The starting design is a 113-residue nanobody that rests all three CDR loops against a polymerase beta nucleotidyltransferase domain-containing protein from the Rhizobium/Agrobacterium group.

Target: MNITDKQLADIRAWAAQNPLITSVQLFGSRVRGTARADSDLDVAIGAGFGEDALQTWIIHKGTWEAELRALTGLVVNVDLYHPTLAAHVRGYVEECGFEVYRQSVTGEKGA

Starting nanobody: QVQLQESGGGLVQAGGSLRLSCAASGNISRLYIMGWYRQAPGKEREFVAAILDDGIAAYADSVKGRFTISRDNAKNTVYLQMNSLKPEDTAVYYCASVNNDYWGQGTQVTVSS

Predicted structure:
């Protein structure tokens, strides 16, 4: 992959601090190893599991691209990931993606 | 590489309706999230509506219940049905590929009181 270990660690830490983000996966040429030096970083971000995830993603996409660009030094293109919607991106990510972060759901809520 | 062509704008009285269309051409294989934005004079461009390739839509609060976005994937065309129009809806409306940052040239919508 055309991504450094530091870039991966920084992305993971960034995602873990935002409760709106449920997953981060990389895809595209940098994952396939076919990237040029000026290629975008393609990032699929999950923003929840319900129907409101699309609106959350739309509101925050631009901010997330800017923050990830500051972290990585790359031009970032954020795409939508959703476990039951956006079937086209989900198919690419599930076959050819690299998972950087997934929000833990290990604790059932005590309340 | 991708061209987005808006149509259907015009002048309409308050309470009226318009339907905008956006035809996509070129390398259209990655147009998964299509949307409409608008920009009034002296204001920043704002989100109006977006739709996924499977038909799920999201709307800005200011247009919910009045505007409906739809798409025809066979024709690579996105529509915005605008009902109960208000003078505050007056703007240039832009079609966009939200996930790829492609933009149309815009179509003027003017709502007279």

Numbering runs sequentially along each chain. The binder's Ile33, Leu52 and Val98 cover a greasy target patch around Leu54, Trp57 and Leu80. Nearby, binder Tyr32 leans on target His88 and Val89, and binder Asn99 hydrogen-bonds to target Asp79. All structures and outcomes here are computed, with no experiment to confirm them.

## Design 1

If the starting design acquires L52M/D53F/D54Y/A57V, which way does binding move?

Prediction: Sharply downward. Originally, binder Leu52 nestles against target Leu54, Leu80 and Leu85, while binder Asp54 hydrogen-bonds to the target's Ala86 backbone. The variant cannot be placed reliably, so no single mutation can be blamed.

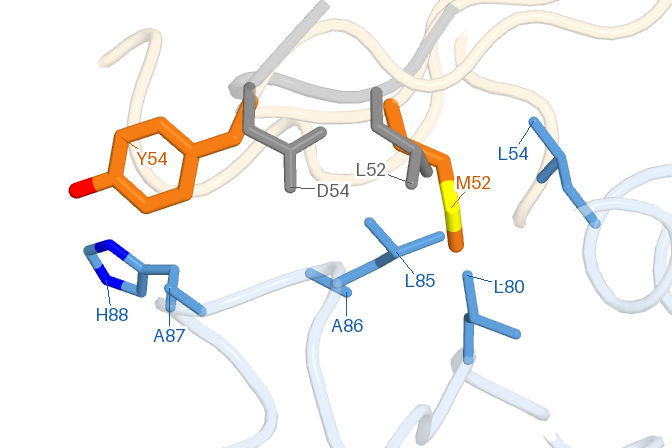
L52M/D54Y overlaid on the earlier pose, with old side chains gray, new ones orange and target residues, including Leu54, Leu80 and Ala86, blue. Here and below, any dashes link polar atoms that lie close in one sampled model; the text counts only contacts that most of the models share.

## Design 2

Is Y32Q a gain-of-affinity mutation?

Prediction: No, affinity is about unchanged. Glutamine trades the ring's packing against target His88 and Val89 for contact with Ala86 and His88 and hydrogen bonds to the backbone from Ala87 to Val89. The exchange seems even, and the starting design stays.

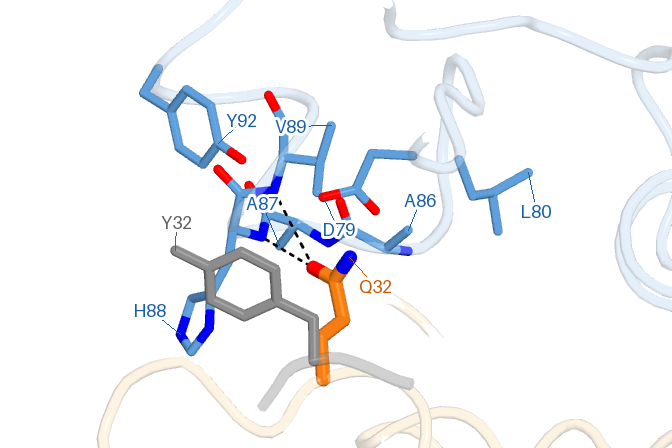
Y32Q beside target Ala86, Ala87, His88 and Val89.

## Design 3

How does Y32Q/V98L/N99S/D101S affect affinity?

Prediction: Affinity increases, making this the best design so far. Gln32 now hydrogen-bonds to target Asp79 and the backbone of Leu80 and Val89. Leu98 keeps valine's contact with target Trp57, and its backbone bonds to Lys61. Ser99 preserves the bond to target Asp79, while Ser101 only grazes the surface.

The binder's unchanged Arg30 also gains contact with target Phe27 and a salt bridge to Asp42. Since Y32Q alone is neutral, the gain appears to need at least one companion mutation. All four carry forward.

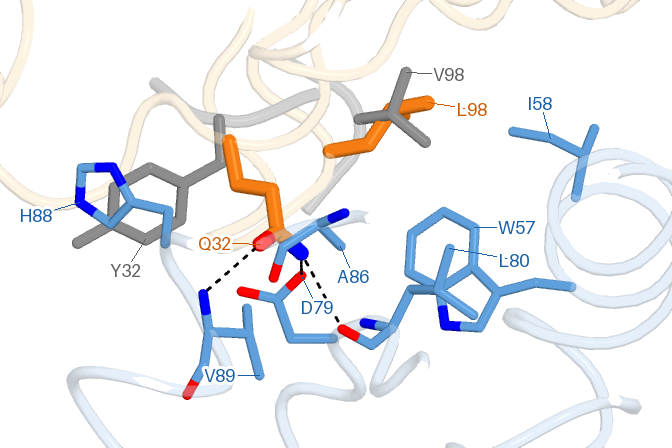
Y32Q/V98L with target Trp57, Asp79, Leu80 and Val89.

## Design 4

Suppose the best design so far takes on D53Q/D54Y/L98N/S101L: where does binding go?

Prediction: Far down. Gln53 loses aspartate's hydrogen bond to target His88, and Tyr54 leaves target Leu85 and Ala86 for His88. Polar Asn98 lets go of target Trp57 and Lys61, and Leu101 finds no lasting partner. The whole binder shifts, gaining contacts around target Ile58 but losing the salt bridge to Asp42.

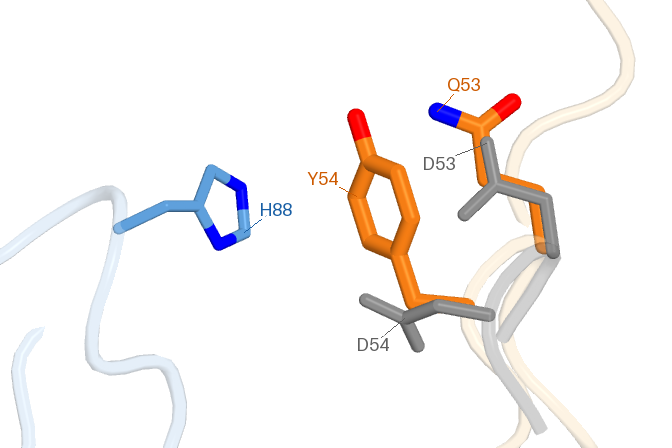
D53Q/D54Y near target His88, with the old binder overlaid on the new pose.

## Design 5

Does S29N/L52F/Y59H/L98I raise affinity?

Prediction: No, it greatly reduces it. Beforehand, the backbone of binder Ser29 bonds to target Tyr92, and the two leucines cover target Leu54, Leu80 and Trp57. Their replacements are also hydrophobic, so shape may matter, but the variant has no trustworthy pose to check.

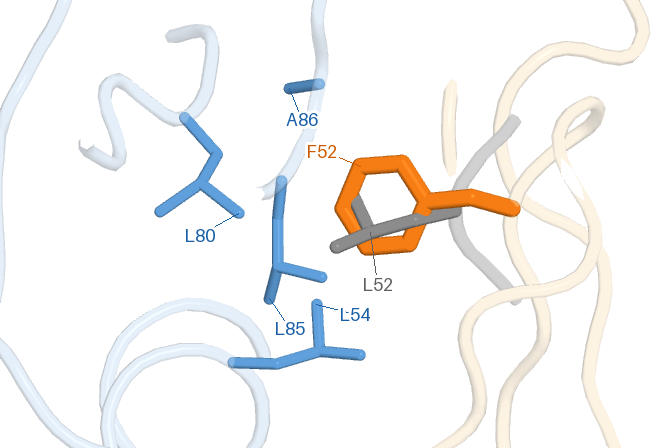
L52F among target Leu54, Leu80, Leu85 and Ala86.

## Design 6

What does Q32W/A57M/A58L/Y59T do to affinity?

Prediction: Nothing discernible, and the set is not kept. Trp32 replaces glutamine's hydrogen bonds with packing against target Asp79, His88, Val89 and Tyr92, perhaps a fair exchange. Leu58 meets target Leu54 and Gln55 as alanine does, Met57 and Thr59 stay unengaged, and binder Ala50 loses touch with target Ile58.

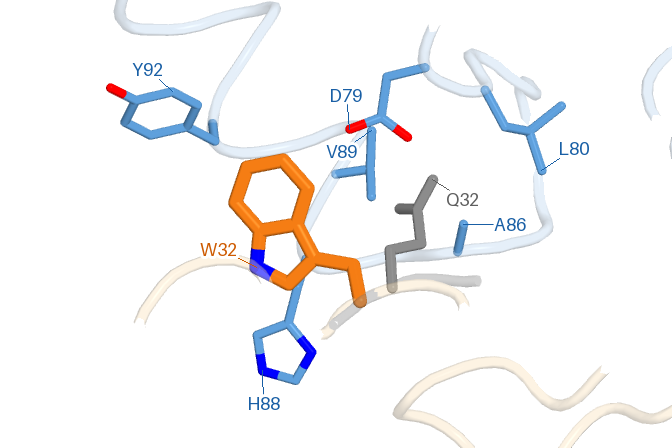
Q32W with target Asp79, His88, Val89 and Tyr92.

## Design 7

If the best design so far acquires L98Y, which way does binding move?

Prediction: Steeply downward. Like leucine, tyrosine lies against target Trp57 and bonds through its backbone to Lys61, so the contacts do not explain the loss. The larger, rigid ring may simply fit less well.

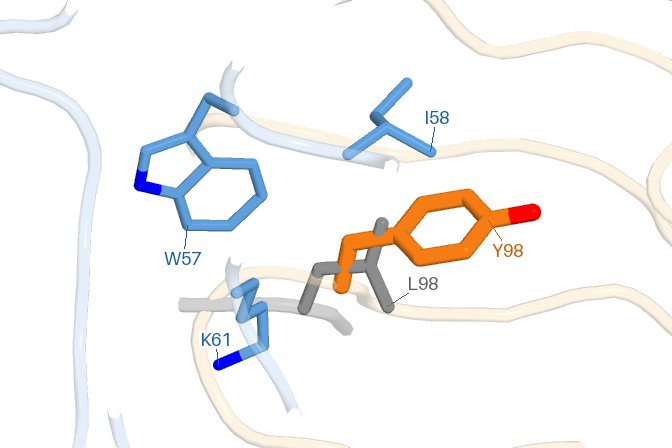
L98Y beside target Trp57, Ile58 and Lys61.

## Design 8

Is I33V/A50L/D53G/Y59E a gain-of-affinity combination?

Prediction: No, affinity falls heavily. Before the change, Ile33 touches target Leu54, Trp57 and Leu80, Ala50 meets target Ile58, and Asp53 hydrogen-bonds to target His88. Trimming one hydrophobic side chain, enlarging another and removing a polar one could each hurt, but the variant's placement is too uncertain to tell.

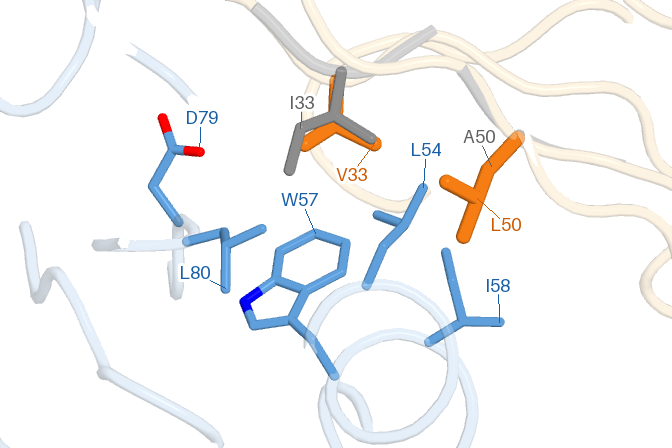
I33V/A50L overlaid on the earlier pose, near target Leu54, Trp57, Ile58 and Leu80.

## Design 9

How does affinity respond to D54Y/A58V/Y59F/L98F?

Prediction: It decreases greatly. Rings replace binder Asp54, beside target Leu85 and Ala86, and binder Leu98, beside target Trp57. No dependable arrangement emerges. Given L98Y, Phe98 is a reasonable suspect, though Tyr54 also recurs in weakened designs.

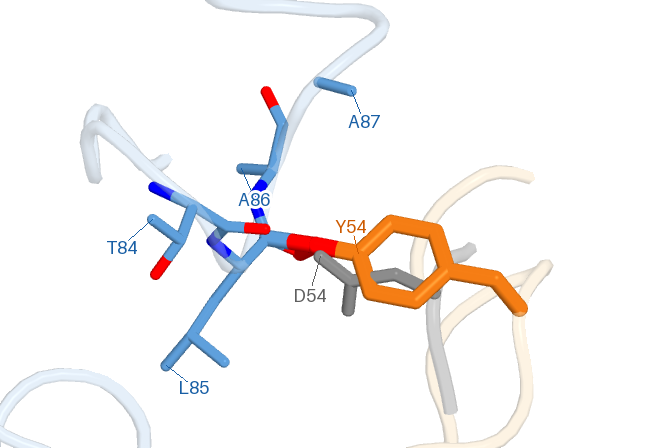
D54Y by target Thr84, Leu85, Ala86 and Ala87.

## Design 10

With R30N added to the best design so far, where does binding go?

Prediction: Upward, and the mutation carries forward. Arginine's contact with target Phe27 and salt bridge to Asp42 give way to a hydrogen bond with target Asp79 and packing against His88. The shorter amide plausibly reinforces the polar cluster that binder Gln32 and Ser99 already use, which may be worth more than a salt bridge from a long, flexible side chain.

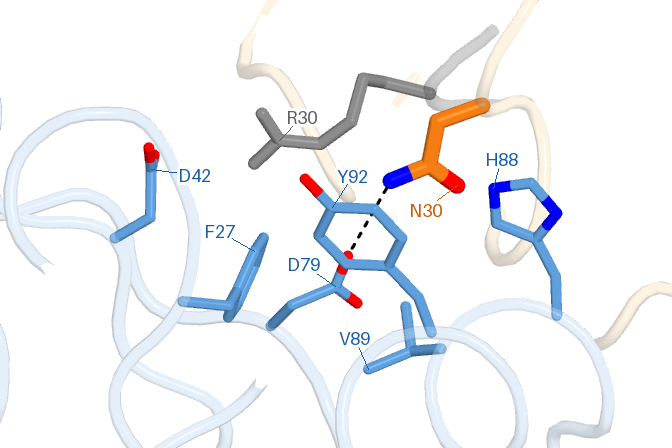
R30N with target Phe27, Asp42, Asp79 and His88.

## Design 11

Does S29D/L52G/S99G/N100D improve affinity?

Prediction: No, it lowers it severely. The glycines remove the binder side chains that cover target Leu54 and Leu80 and bond to Asp79. The added negative charges might also be unwelcome near that aspartate. Without a credible pose, both explanations remain guesses.

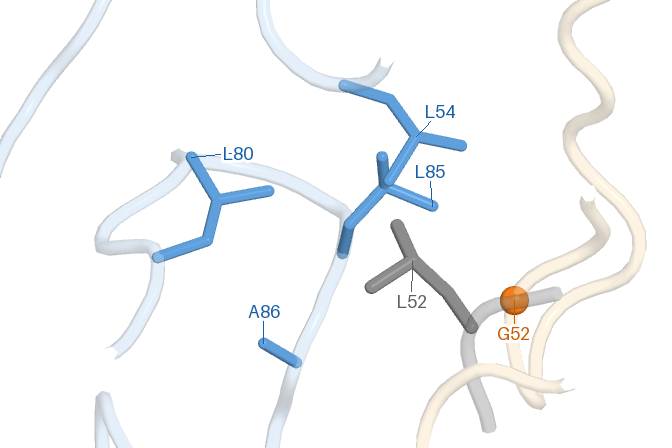
L52G facing target Leu54, Leu80, Leu85 and Ala86.

## Design 12

What effect does S101T have on affinity?

Prediction: None to speak of, so serine stays. It only brushes target Lys61 and Asn77, and threonine only brushes Lys61. An extra methyl group at the rim apparently has little to act on.

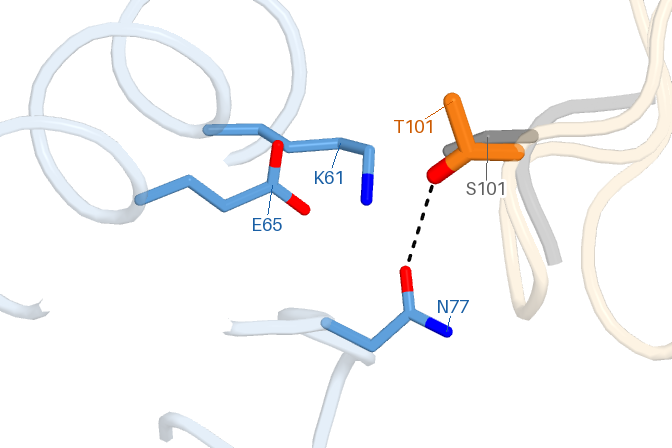
S101T near target Lys61, Glu65 and Asn77.

## Design 13

If the best design so far picks up I56Y, which way does binding move?

Prediction: Probably nowhere, and isoleucine is retained. Tyrosine keeps the contacts with target Glu51 and Leu85, reaches Leu54 and hydrogen-bonds to the Glu51 backbone. Elsewhere, binder Leu52 gains target Ala86 while binder Ala58 loses target Gln55. New contacts need not add up to a net benefit.

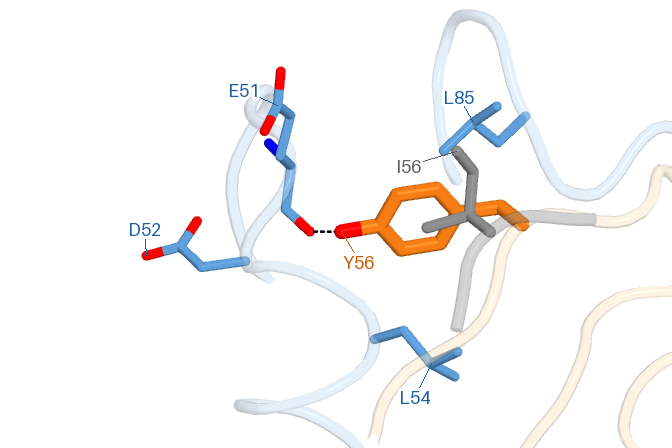
I56Y alongside target Glu51, Leu54 and Leu85.

## Design 14

Is L52R a gain-of-affinity mutation?

Prediction: No, affinity drops sharply. Leucine sits against target Leu54 and Leu80, whereas the arginine variant finds no convincing placement. This lone mutation isolates the position, and the likely cause is a long, charged side chain pushed into a nonpolar patch.

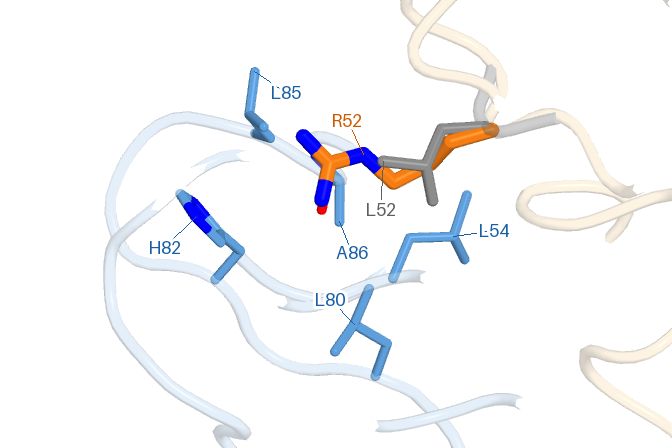
L52R overlaid on the earlier pose, near target Leu54, Leu80 and Leu85.

## Design 15

How does S29T affect affinity?

Prediction: Not noticeably, and it is not adopted. Both residues hydrogen-bond to target His88 through their own backbone, which probably explains why this small side-chain change matters little.

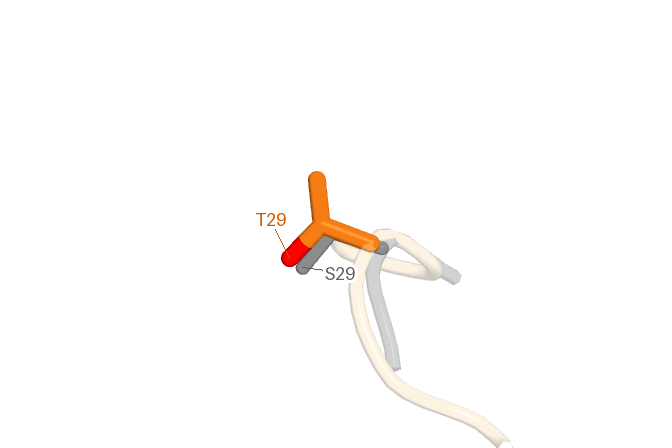
S29T, with no target residue close enough to be drawn.

## Design 16

Suppose the best design so far acquires D54L: where does binding go?

Prediction: Strongly upward, and the mutation is kept. Aspartate touches target Leu85 and bonds to the Ala86 backbone. Leucine gives up that bond and lies along Leu85, Ala86 and Ala87. Binder Leu52 also gains target Leu85 and Ala86, and the binder's Ser29 backbone bonds to target Tyr92.

These nonpolar target side chains probably suit leucine better than a carboxylate, which is costly to strip of water. Tyrosine here appears only in much weaker designs, either because it is too bulky or because of its accompanying mutations.

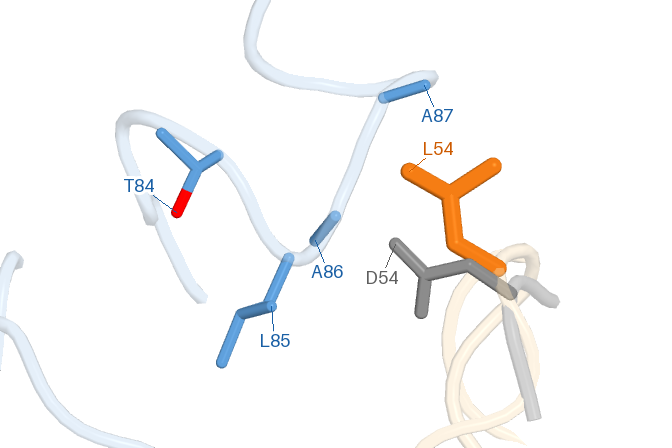
D54L by target Thr84, Leu85, Ala86 and Ala87.

## What the target wants

The best design overall is Design 16, which carries R30N/Q32 changes in CDR1 (R30N/Y32Q), D54L in CDR2 and V98L/N99S/D101S in CDR3. It is predicted to bind far better than the start, with a confidently modelled interface.

Final nanobody: QVQLQESGGGLVQAGGSLRLSCAASGNISNLQIMGWYRQAPGKEREFVAAILDLGIAAYADSVKGRFTISRDNAKNTVYLQMNSLKPEDTAVYYCASLSNSYWGQGTQVTVSS

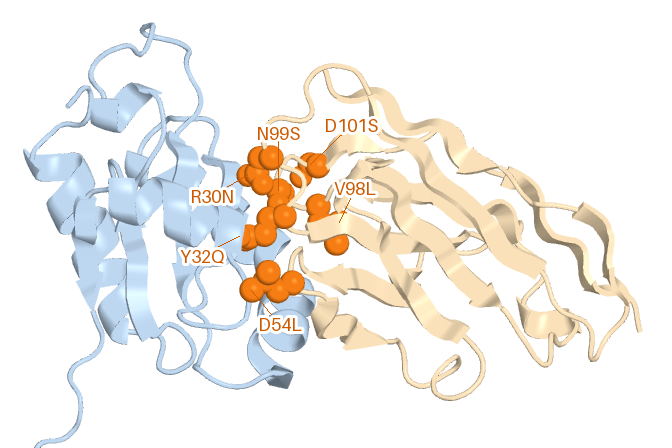
The final complex, with the target pale blue, the binder pale orange and side chains that differ from the start as orange spheres.

The predictions favor an aliphatic core. Binder Ile33 and Leu52 cover the patch formed by target Leu54, Trp57 and Leu80, and binder Leu98 rests on Trp57. A leucine at binder position 54 extends that cover along target Leu85 to Ala87, while binder Phe47 and Ala50 meet target Ile58.

Beside this core, they favor neutral hydrogen-bonding side chains: binder Asn30, Gln32 and Ser99 converge on target Asp79, although position 32 also appears to accept aromatics. Binder positions 29, 56 and 101 tolerate the single mutations tried without benefiting.

The clearest things to avoid are arginine at binder position 52 and tyrosine at 98. Other replacements for those two leucines, tyrosine at 54 and loss of Asp53 also accompany large predicted losses, but only in combinations, so their individual costs remain uncertain.